How do you bind a surface that is both greasy and charged? This site on Gph, a putative phosphatase (pyrophosphatase PpaX) from the Terrabacteria group, mixes leucines and valines with several arginines and a few acidic residues. An antibody Fv has to cover the hydrophobic patches while giving the charges acceptable neighbors. Nothing here rests on binding measurements: every structure and outcome is a prediction.

Target, possibly one domain of the full protein: MLAAALFDIDGTLVDTTAAIREAVTQVLQEEGITPTWEEIKAGWSLRAADRMELWVRDRSRAEDLAARYLERYLALQDSLIRPYPGMAETLGRLAARGIPLGVVTSKRRVSALRTLVAFDLERFFRVVVTEEDVPAPKPDPGPLLLAAARLEVSPPQAVMVGDGEVDIHAGKAAGMPTVGALWGTVDPAALRAAGPTWLLRTPTDLIVLFGD

Starting Fv: VH: DVQLQESGPSLVKPSQTLSLTCSVTGDSIEYNENSWIRKFPGNRLEYMGYVLTIGLRHYNPSLKSRISITRDTSKNQYYLDLNSVTTEDTATYYCANNSLLYWGQGTLVTVSA VL: DIVLTQSPATLSVTPGNSVSLSCRASQSILLFLHWYQQKSHESPRLLIKYASKRESGIPSRFRGRGRGTRFRLSINSVETEDFGMYFCQQSLTPNPTFGGGTKLEIK

Backbone model:
């Protein structure tokens, strides 16, 4: 029986697609690079510096671009991020039942927390695991194992909810059941191919998984 | 360049509340884990807790309901309140943030009648 | 809570020699083990995060290794500035814990 839930932010808790796309595009254009949407999607689940390395071959430049991306995203987010219908209701109903909730994201802490605060979602979570908390990002299981340990649940009792294949792969590697978030994925085919335990079309479908 | 500085009393009487301030420069405390750690005589370190946002905080269970960590982002300061102190609370108190990367200088607080 | 046991409690060394400090966890903490140095009258300084990743500005003579329950910090060719206390700390569980420390002192 599931006793906890872990969530990605981008494409799962908050619709950050437009904000990320615009911030990546602006920073790369300052370097004379015009990314395609397909290129941006290919790096969707990566840490910011790893994403920038898709276009530049120098780690030092990639780190600089990642810092500029973070600044740009934070400048753009208020106008470009959107809530997912039913997400706050779903989190509230799970929390009201005493189900511990956590966040596991590849975002930097400042970006993660500001995105959650924009829609008052942070209040539902007992733990927020960000890029700074782990030696390696998803699909490495470490971030999920850290979150489960801090929620004091064993991995089989927690479900990983995410919109990208790295979320599904991380969940499997951690020994957790997984939910593919069809409501927010930019690549449904890749998400299906990753083989999540469940594929859900709306956030409210999550409530069914906890036996109610 | 991030710097943290503890301030507050160096002597507190038993049963009173120990109140300390951490002043931070060079970065905002708003989205950082703002922590307190103490070092007892004999070099034992104890993590006390953190505050992050209104809904995100943690306190060491051994301190139970005696501890409160709060913040004022407009002053870029965060605070420790430890109630009902005893002589066993005599320690050097440190503030720290950014996953314990940046530490203050520490302040010795003696609890004595 | 996870108990971290450091050994030896004290290690005397002549500058130029190499040393190895041990930290043992009461249960697996994966790679979530960090090393700090604290010199007399100073605050702790982060040396190594996640068992083996040196923090920026830390000399290459400091090397960390281990996973699970057994971790070591090596200092190759100890310099006079290295004397002081060394602590391990785990960040896996909700309440982080520290080891009891190893004092590195001049022989």

Numbering runs sequentially along each chain. Binder residues carry a VH or VL label, and unlabeled residues belong to the target. Each design makes two edits to the current lead, which at first is the starting Fv.

## Design 1: VH Y31Q/G55S

VH Y31, in CDR-H1, lies against V110, L113 and R114 on a target helix. VH G55, in CDR-H2, only grazes F125. The model says these edits leave the interface about as strong as before, so the lead stays.

VH Q31 keeps only V110, while VH S55 picks up R123. The new contact may offset the lost ones, or glutamine may be an adequate stand-in for the ring.

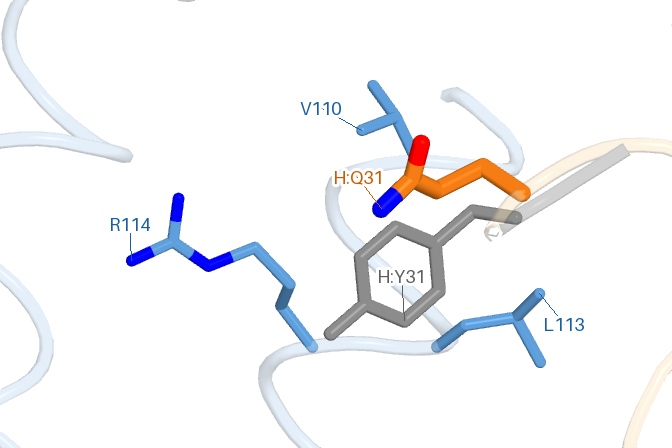
VH Y31Q beside V110, L113 and R114, with the old side chain in gray, the new one in orange and target residues in blue. Dashes in these pictures mark polar contacts in a single prediction; only those that persist from model to model count as bonds in the text.

## Design 2: VH Y31G/L56I

This time VH Y31 gives up its side chain entirely, and VH L56, which rests on the strand residue V128, becomes its beta-branched isomer. Next to the current lead, the variant is predicted to bind worse and is dropped.

VH G31 makes a backbone hydrogen bond to R109, and VH I56 merely brushes F125, R126 and V128. VH I54 takes over L113 from VH L52 and also meets V117 and E122. The new contacts apparently fail to repay the packing lost at the edited positions.

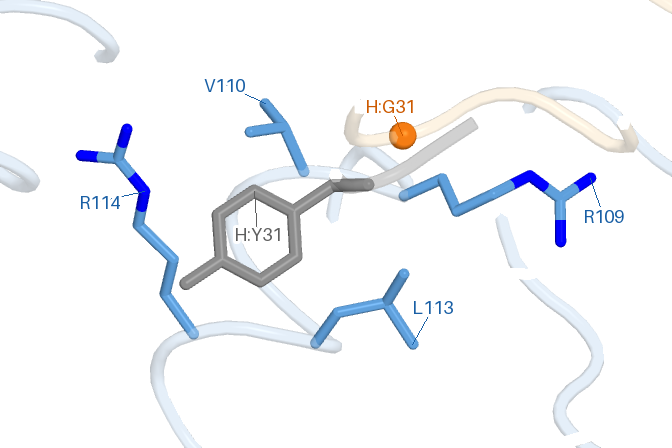
VH Y31G with target residues R109, V110, L113 and R114.

## Design 3: VL L31Y/S91E

VL L31, in CDR-L1, has slight contact with P135, and VL S91, in CDR-L3, makes a backbone hydrogen bond to R150. Predicted binding is far looser with this pair, and neither edit is kept.

VL Y31 packs against P135 and hydrogen-bonds to D140, while VL E91 retains the bond to R150. These contacts don't explain the loss. One possibility is that the glutamate, which gains no salt bridge, is costly to bury.

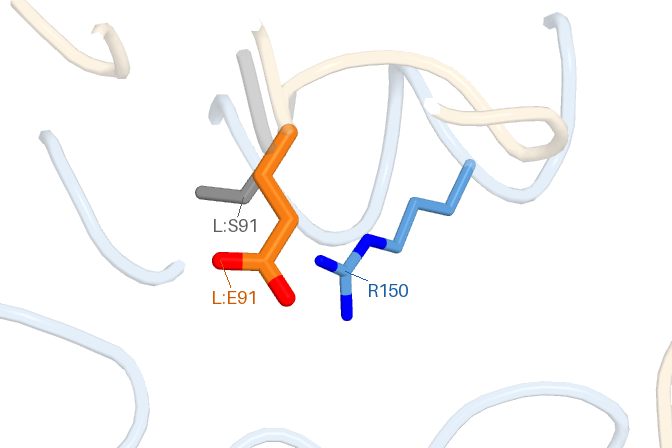
VL S91E and the target's R150.

## Design 4: VH H58Y with VL P94Q

VH H58 has no lasting contact with the target, while VL P94 sits against R150 and E152. The computed outcome is essentially no change, and the lead stands.

VH Y58 makes no steady contact either. VL Q94 holds on to R150 but loses E152, which suggests that the proline ring is dispensable here.

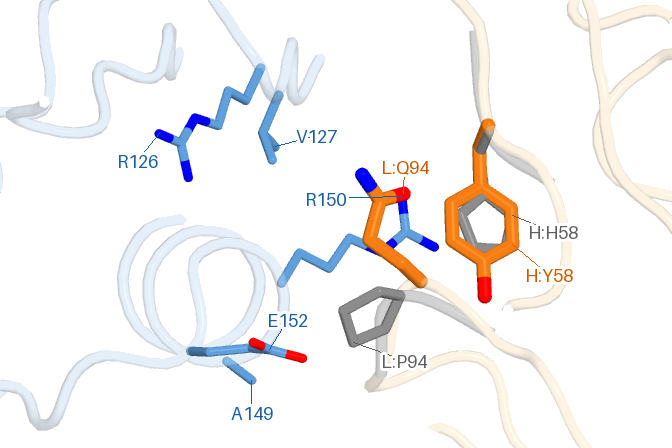
VL P94Q and VH H58Y, shown with R126, V127, A149, R150 and E152.

## Design 5: VH I54T with VL K53Q

VH I54 makes no consistent target contact in the lead. VL K53, in CDR-L2, packs on P135 and hydrogen-bonds to its backbone. The model says the edits weaken the interface severely, so they are discarded.

The variant has no reliable predicted pose, leaving no new contacts to read. Losing the lysine's reach to the backbone is a plausible cause, but a more polar CDR-H2 could also be responsible.

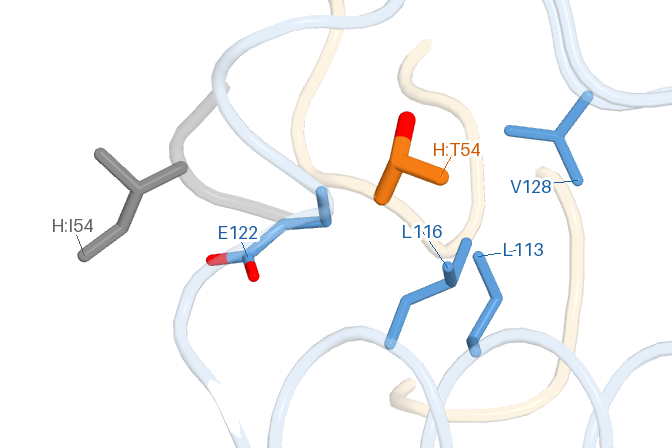
VH I54T laid onto the lead's pose, near L113, L116, E122 and V128.

## Design 6: VH T53S with VL L92I

VH T53 skims E122, and VL L92 nestles against L146 and A149 on another helix. Both edits are conservative. Compared with the current lead, this variant is expected to bind worse, and it is set aside.

VH S53 loses its light contact, while VL I92 keeps the leucine's partners. So small a change leaves the cause unclear, though altered branching could affect either loop's fit.

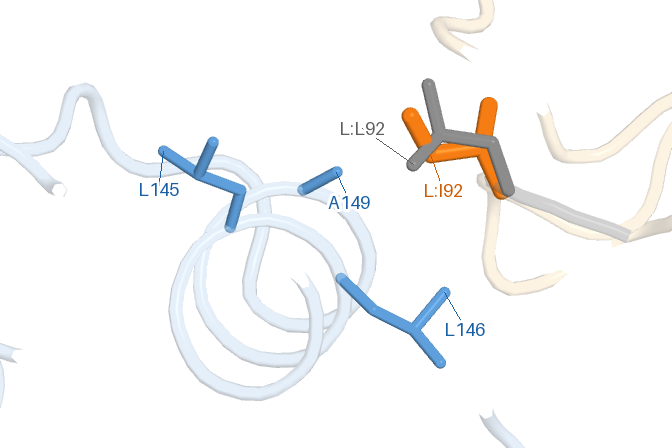
VL L92I next to L145, L146 and A149.

## Design 7: VL L31S/Y50I

VL L31 just reaches P135. VL Y50, in CDR-L2, hydrogen-bonds to the backbone of E132, D133 and V134 and packs against D133, V134 and P135. With both replaced, the Fv is predicted to bind much more loosely, and the lead is unchanged.

VL S31 has no steady contact. VL I50 still touches V134 and P135, but its hydrocarbon side chain cannot form hydrogen bonds. That is the likeliest cause, although VL L31 has also changed in both designs that lose it, and may matter too.

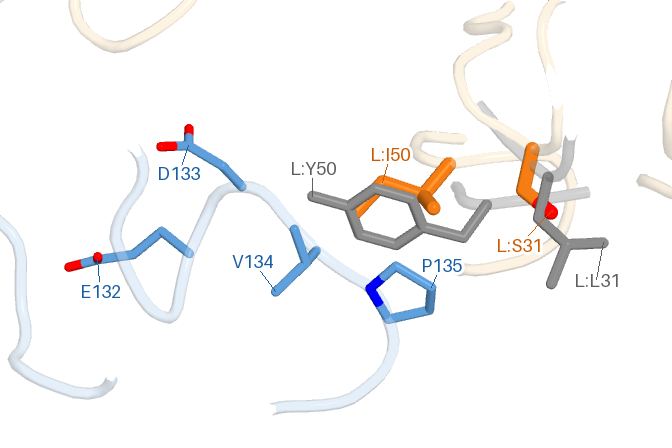
VL Y50I and L31S with the target stretch E132, D133, V134 and P135.

## Design 8: VH G55F with VL F32I

One ring arrives and another leaves. VH G55 lies at the fringe of F125, while VL F32 covers V134 and L146. The net effect on predicted engagement is about nil, and the edits are not adopted.

VH F55 settles against E122 and R123, whereas VL I32 loses steady contact. A gain on one chain may balance a loss on the other, so this does not show that VL F32 is expendable.

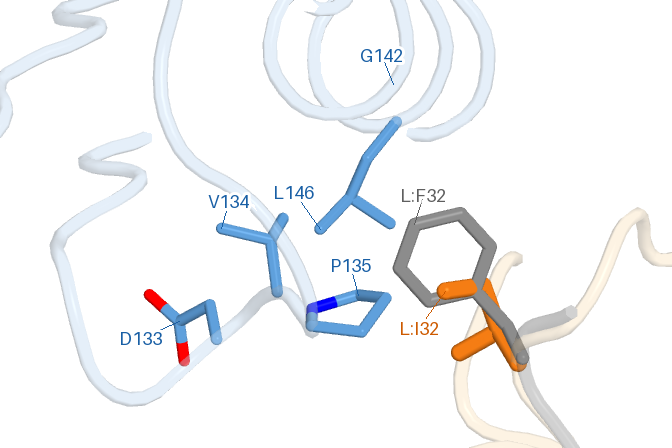
VL F32I among D133, V134, P135, G142 and L146.

## Design 9: VH E33Q/N98D

VH E33, in CDR-H1, puts a negative charge close to the equally negative D133. VH N98, in CDR-H3, has no regular partner on the target. The model says this pair strengthens the interface, and it becomes the current lead.

VH Q33 lightly touches R109, and VH D98 makes no steady contact in this structure. Relief of the repulsion with D133 is the simplest explanation, though the edits are not tested separately.

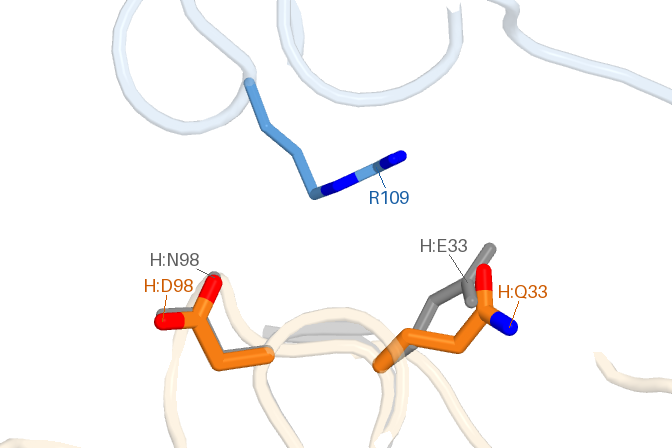
VH E33Q and N98D with the target's R109.

## Design 10: VL Y50R/P94G

Arginine replaces the tyrosine that grips the backbone from E132 to V134, and glycine replaces the proline beside R150 and E152. Against the new lead, the variant's predicted binding is far worse, and it goes no further.

No dependable pose emerges. A positive charge might seem to suit E132 and D133, but the tyrosine bonds to their backbone, and flexible arginine probably cannot copy its geometry. Glycine may also loosen CDR-L3.

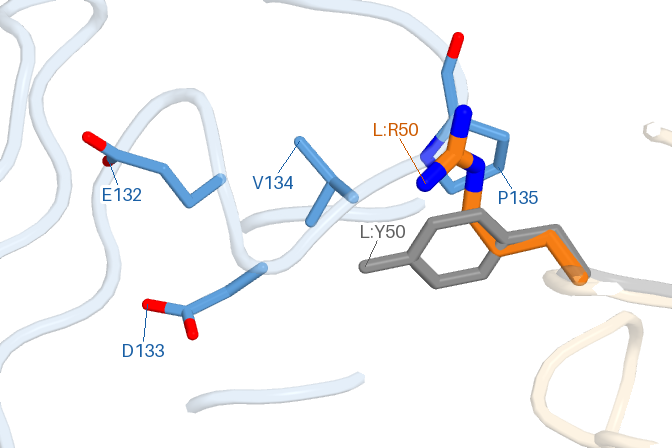
VL Y50R placed on the lead's pose beside E132, D133, V134 and P135.

## Design 11: VL Y50E/L92Q

VL Y50 now trades its ring and hydroxyl for a carboxylate, while VL L92, the partner of L146 and A149, turns polar. This Fv is expected to bind far more loosely, so the lead remains.

Again the model cannot place the binder with confidence. Glutamate cannot donate hydrogen bonds to backbone carbonyls and would sit near acidic residues. Glutamine is probably a poorer match for the hydrophobic helix face as well.

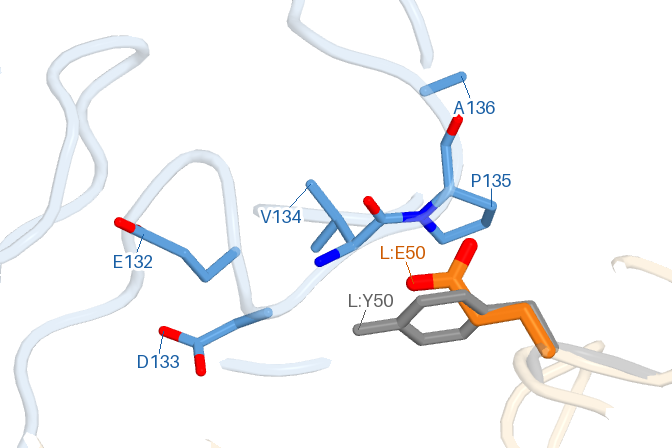
VL Y50E overlaid on the lead's pose, with E132, D133, V134, P135 and A136.

## Design 12: VH Q33L with VL Y50R

VH Q33, at the edge of R109, becomes hydrophobic, and arginine again replaces the backbone-bonding VL Y50. The predicted outcome is a large loss, and both edits are left behind.

The pose is once more uncertain. Every replacement of VL Y50 has now fared very badly despite different companion edits. That points strongly to the tyrosine and says little about VH L33.

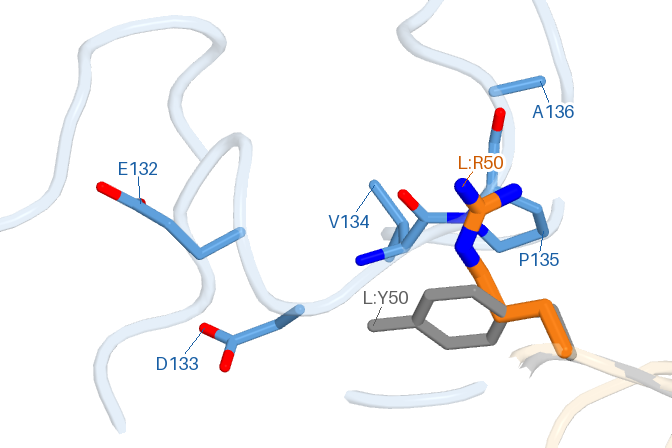
VL Y50R superimposed on the lead's pose near E132, D133, V134, P135 and A136.

## Design 13: VH G55S with VL P94Q

In the current lead, VH G55 has no steady target contact, and VL P94 rests on R150 and E152. The model says the edits strengthen the interface, making this the new lead.

VH S55 packs against R123, and VL Q94 only brushes R126 and R150. Elsewhere, VH D98 now forms a salt bridge with R109, while VL K53 stops packing on P135 but keeps its hydrogen bond. Both edits appeared earlier in pairs that made little difference, so the gain may depend on their combination or on a subtle shift that lets VH D98 engage.

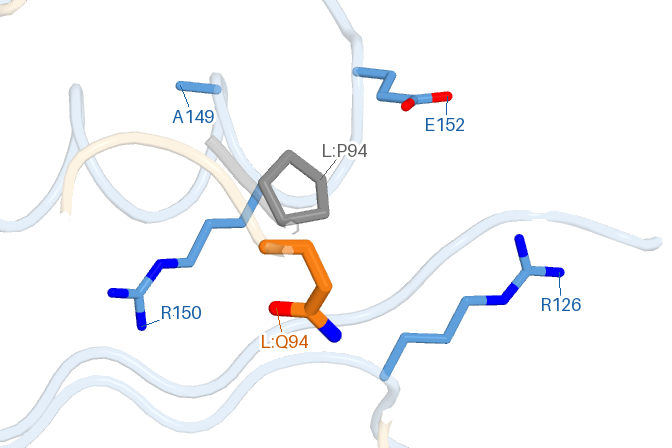
VL P94Q with R126, A149, R150 and E152.

## Design 14: VL L30Y/L92E

These leucines share a target helix, with VL L30 on L145 and VL L92 on L146 and A149. Next to the current lead, the variant is predicted to bind worse and is not kept.

VL Y30 leaves L145 and only grazes D140 and G142. VL E92 retains A149 but loses L146. Both leucine-to-leucine contacts disappear, which probably accounts for the decline.

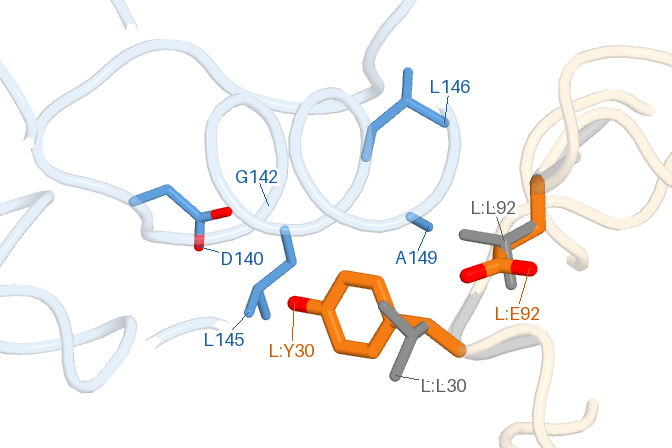
VL L92E and L30Y, shown with D140, G142, L145, L146 and A149.

## What this target wants

The best design overall is design 13, which carries VH E33Q/G55S/N98D and VL P94Q. It has a confidently modelled interface and is predicted to bind better than the starting Fv.

Its sequence: VH: DVQLQESGPSLVKPSQTLSLTCSVTGDSIEYNQNSWIRKFPGNRLEYMGYVLTISLRHYNPSLKSRISITRDTSKNQYYLDLNSVTTEDTATYYCANDSLLYWGQGTLVTVSA VL: DIVLTQSPATLSVTPGNSVSLSCRASQSILLFLHWYQQKSHESPRLLIKYASKRESGIPSRFRGRGRGTRFRLSINSVETEDFGMYFCQQSLTQNPTFGGGTKLEIK

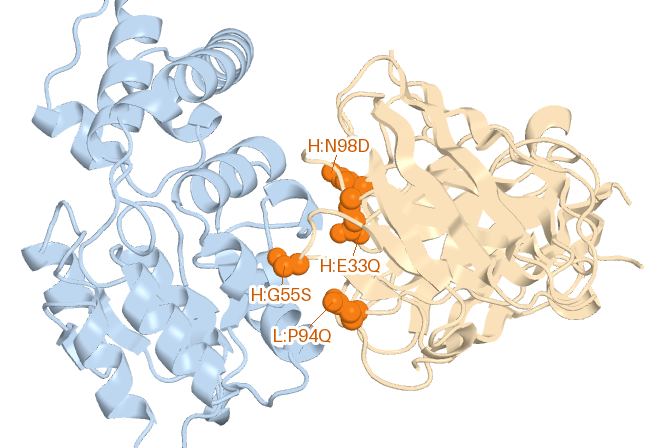
The whole final complex, with the target in pale blue, the binder in pale orange and side chains that differ from the start as orange spheres.

Above all, the predictions favor tyrosine at VL 50, pairing a ring for packing with a hydroxyl for the target backbone from E132 to V134. Nearby, they favor keeping VL K53 bonded to P135 and VL S91 bonded through its backbone to R150.

The hydrophobic patches appear to want hydrophobic cover. VL L30, F32 and L92 cover V134, L145 and L146, while VH Y31, L52 and L56 cover V110, L113 and V128. Among the charges, the favored arrangement is neutral VH Q33 in place of an acid near D133, acidic VH D98 against R109, and small, polar VH S55 beside R123. VL 94 accepts glutamine and contributes little direct contact.

The predictions argue against replacing VL Y50, stripping VH 31 to glycine, or placing acids at VL 91 and 92. Because all edits come in pairs, the advice on any single position remains an inference.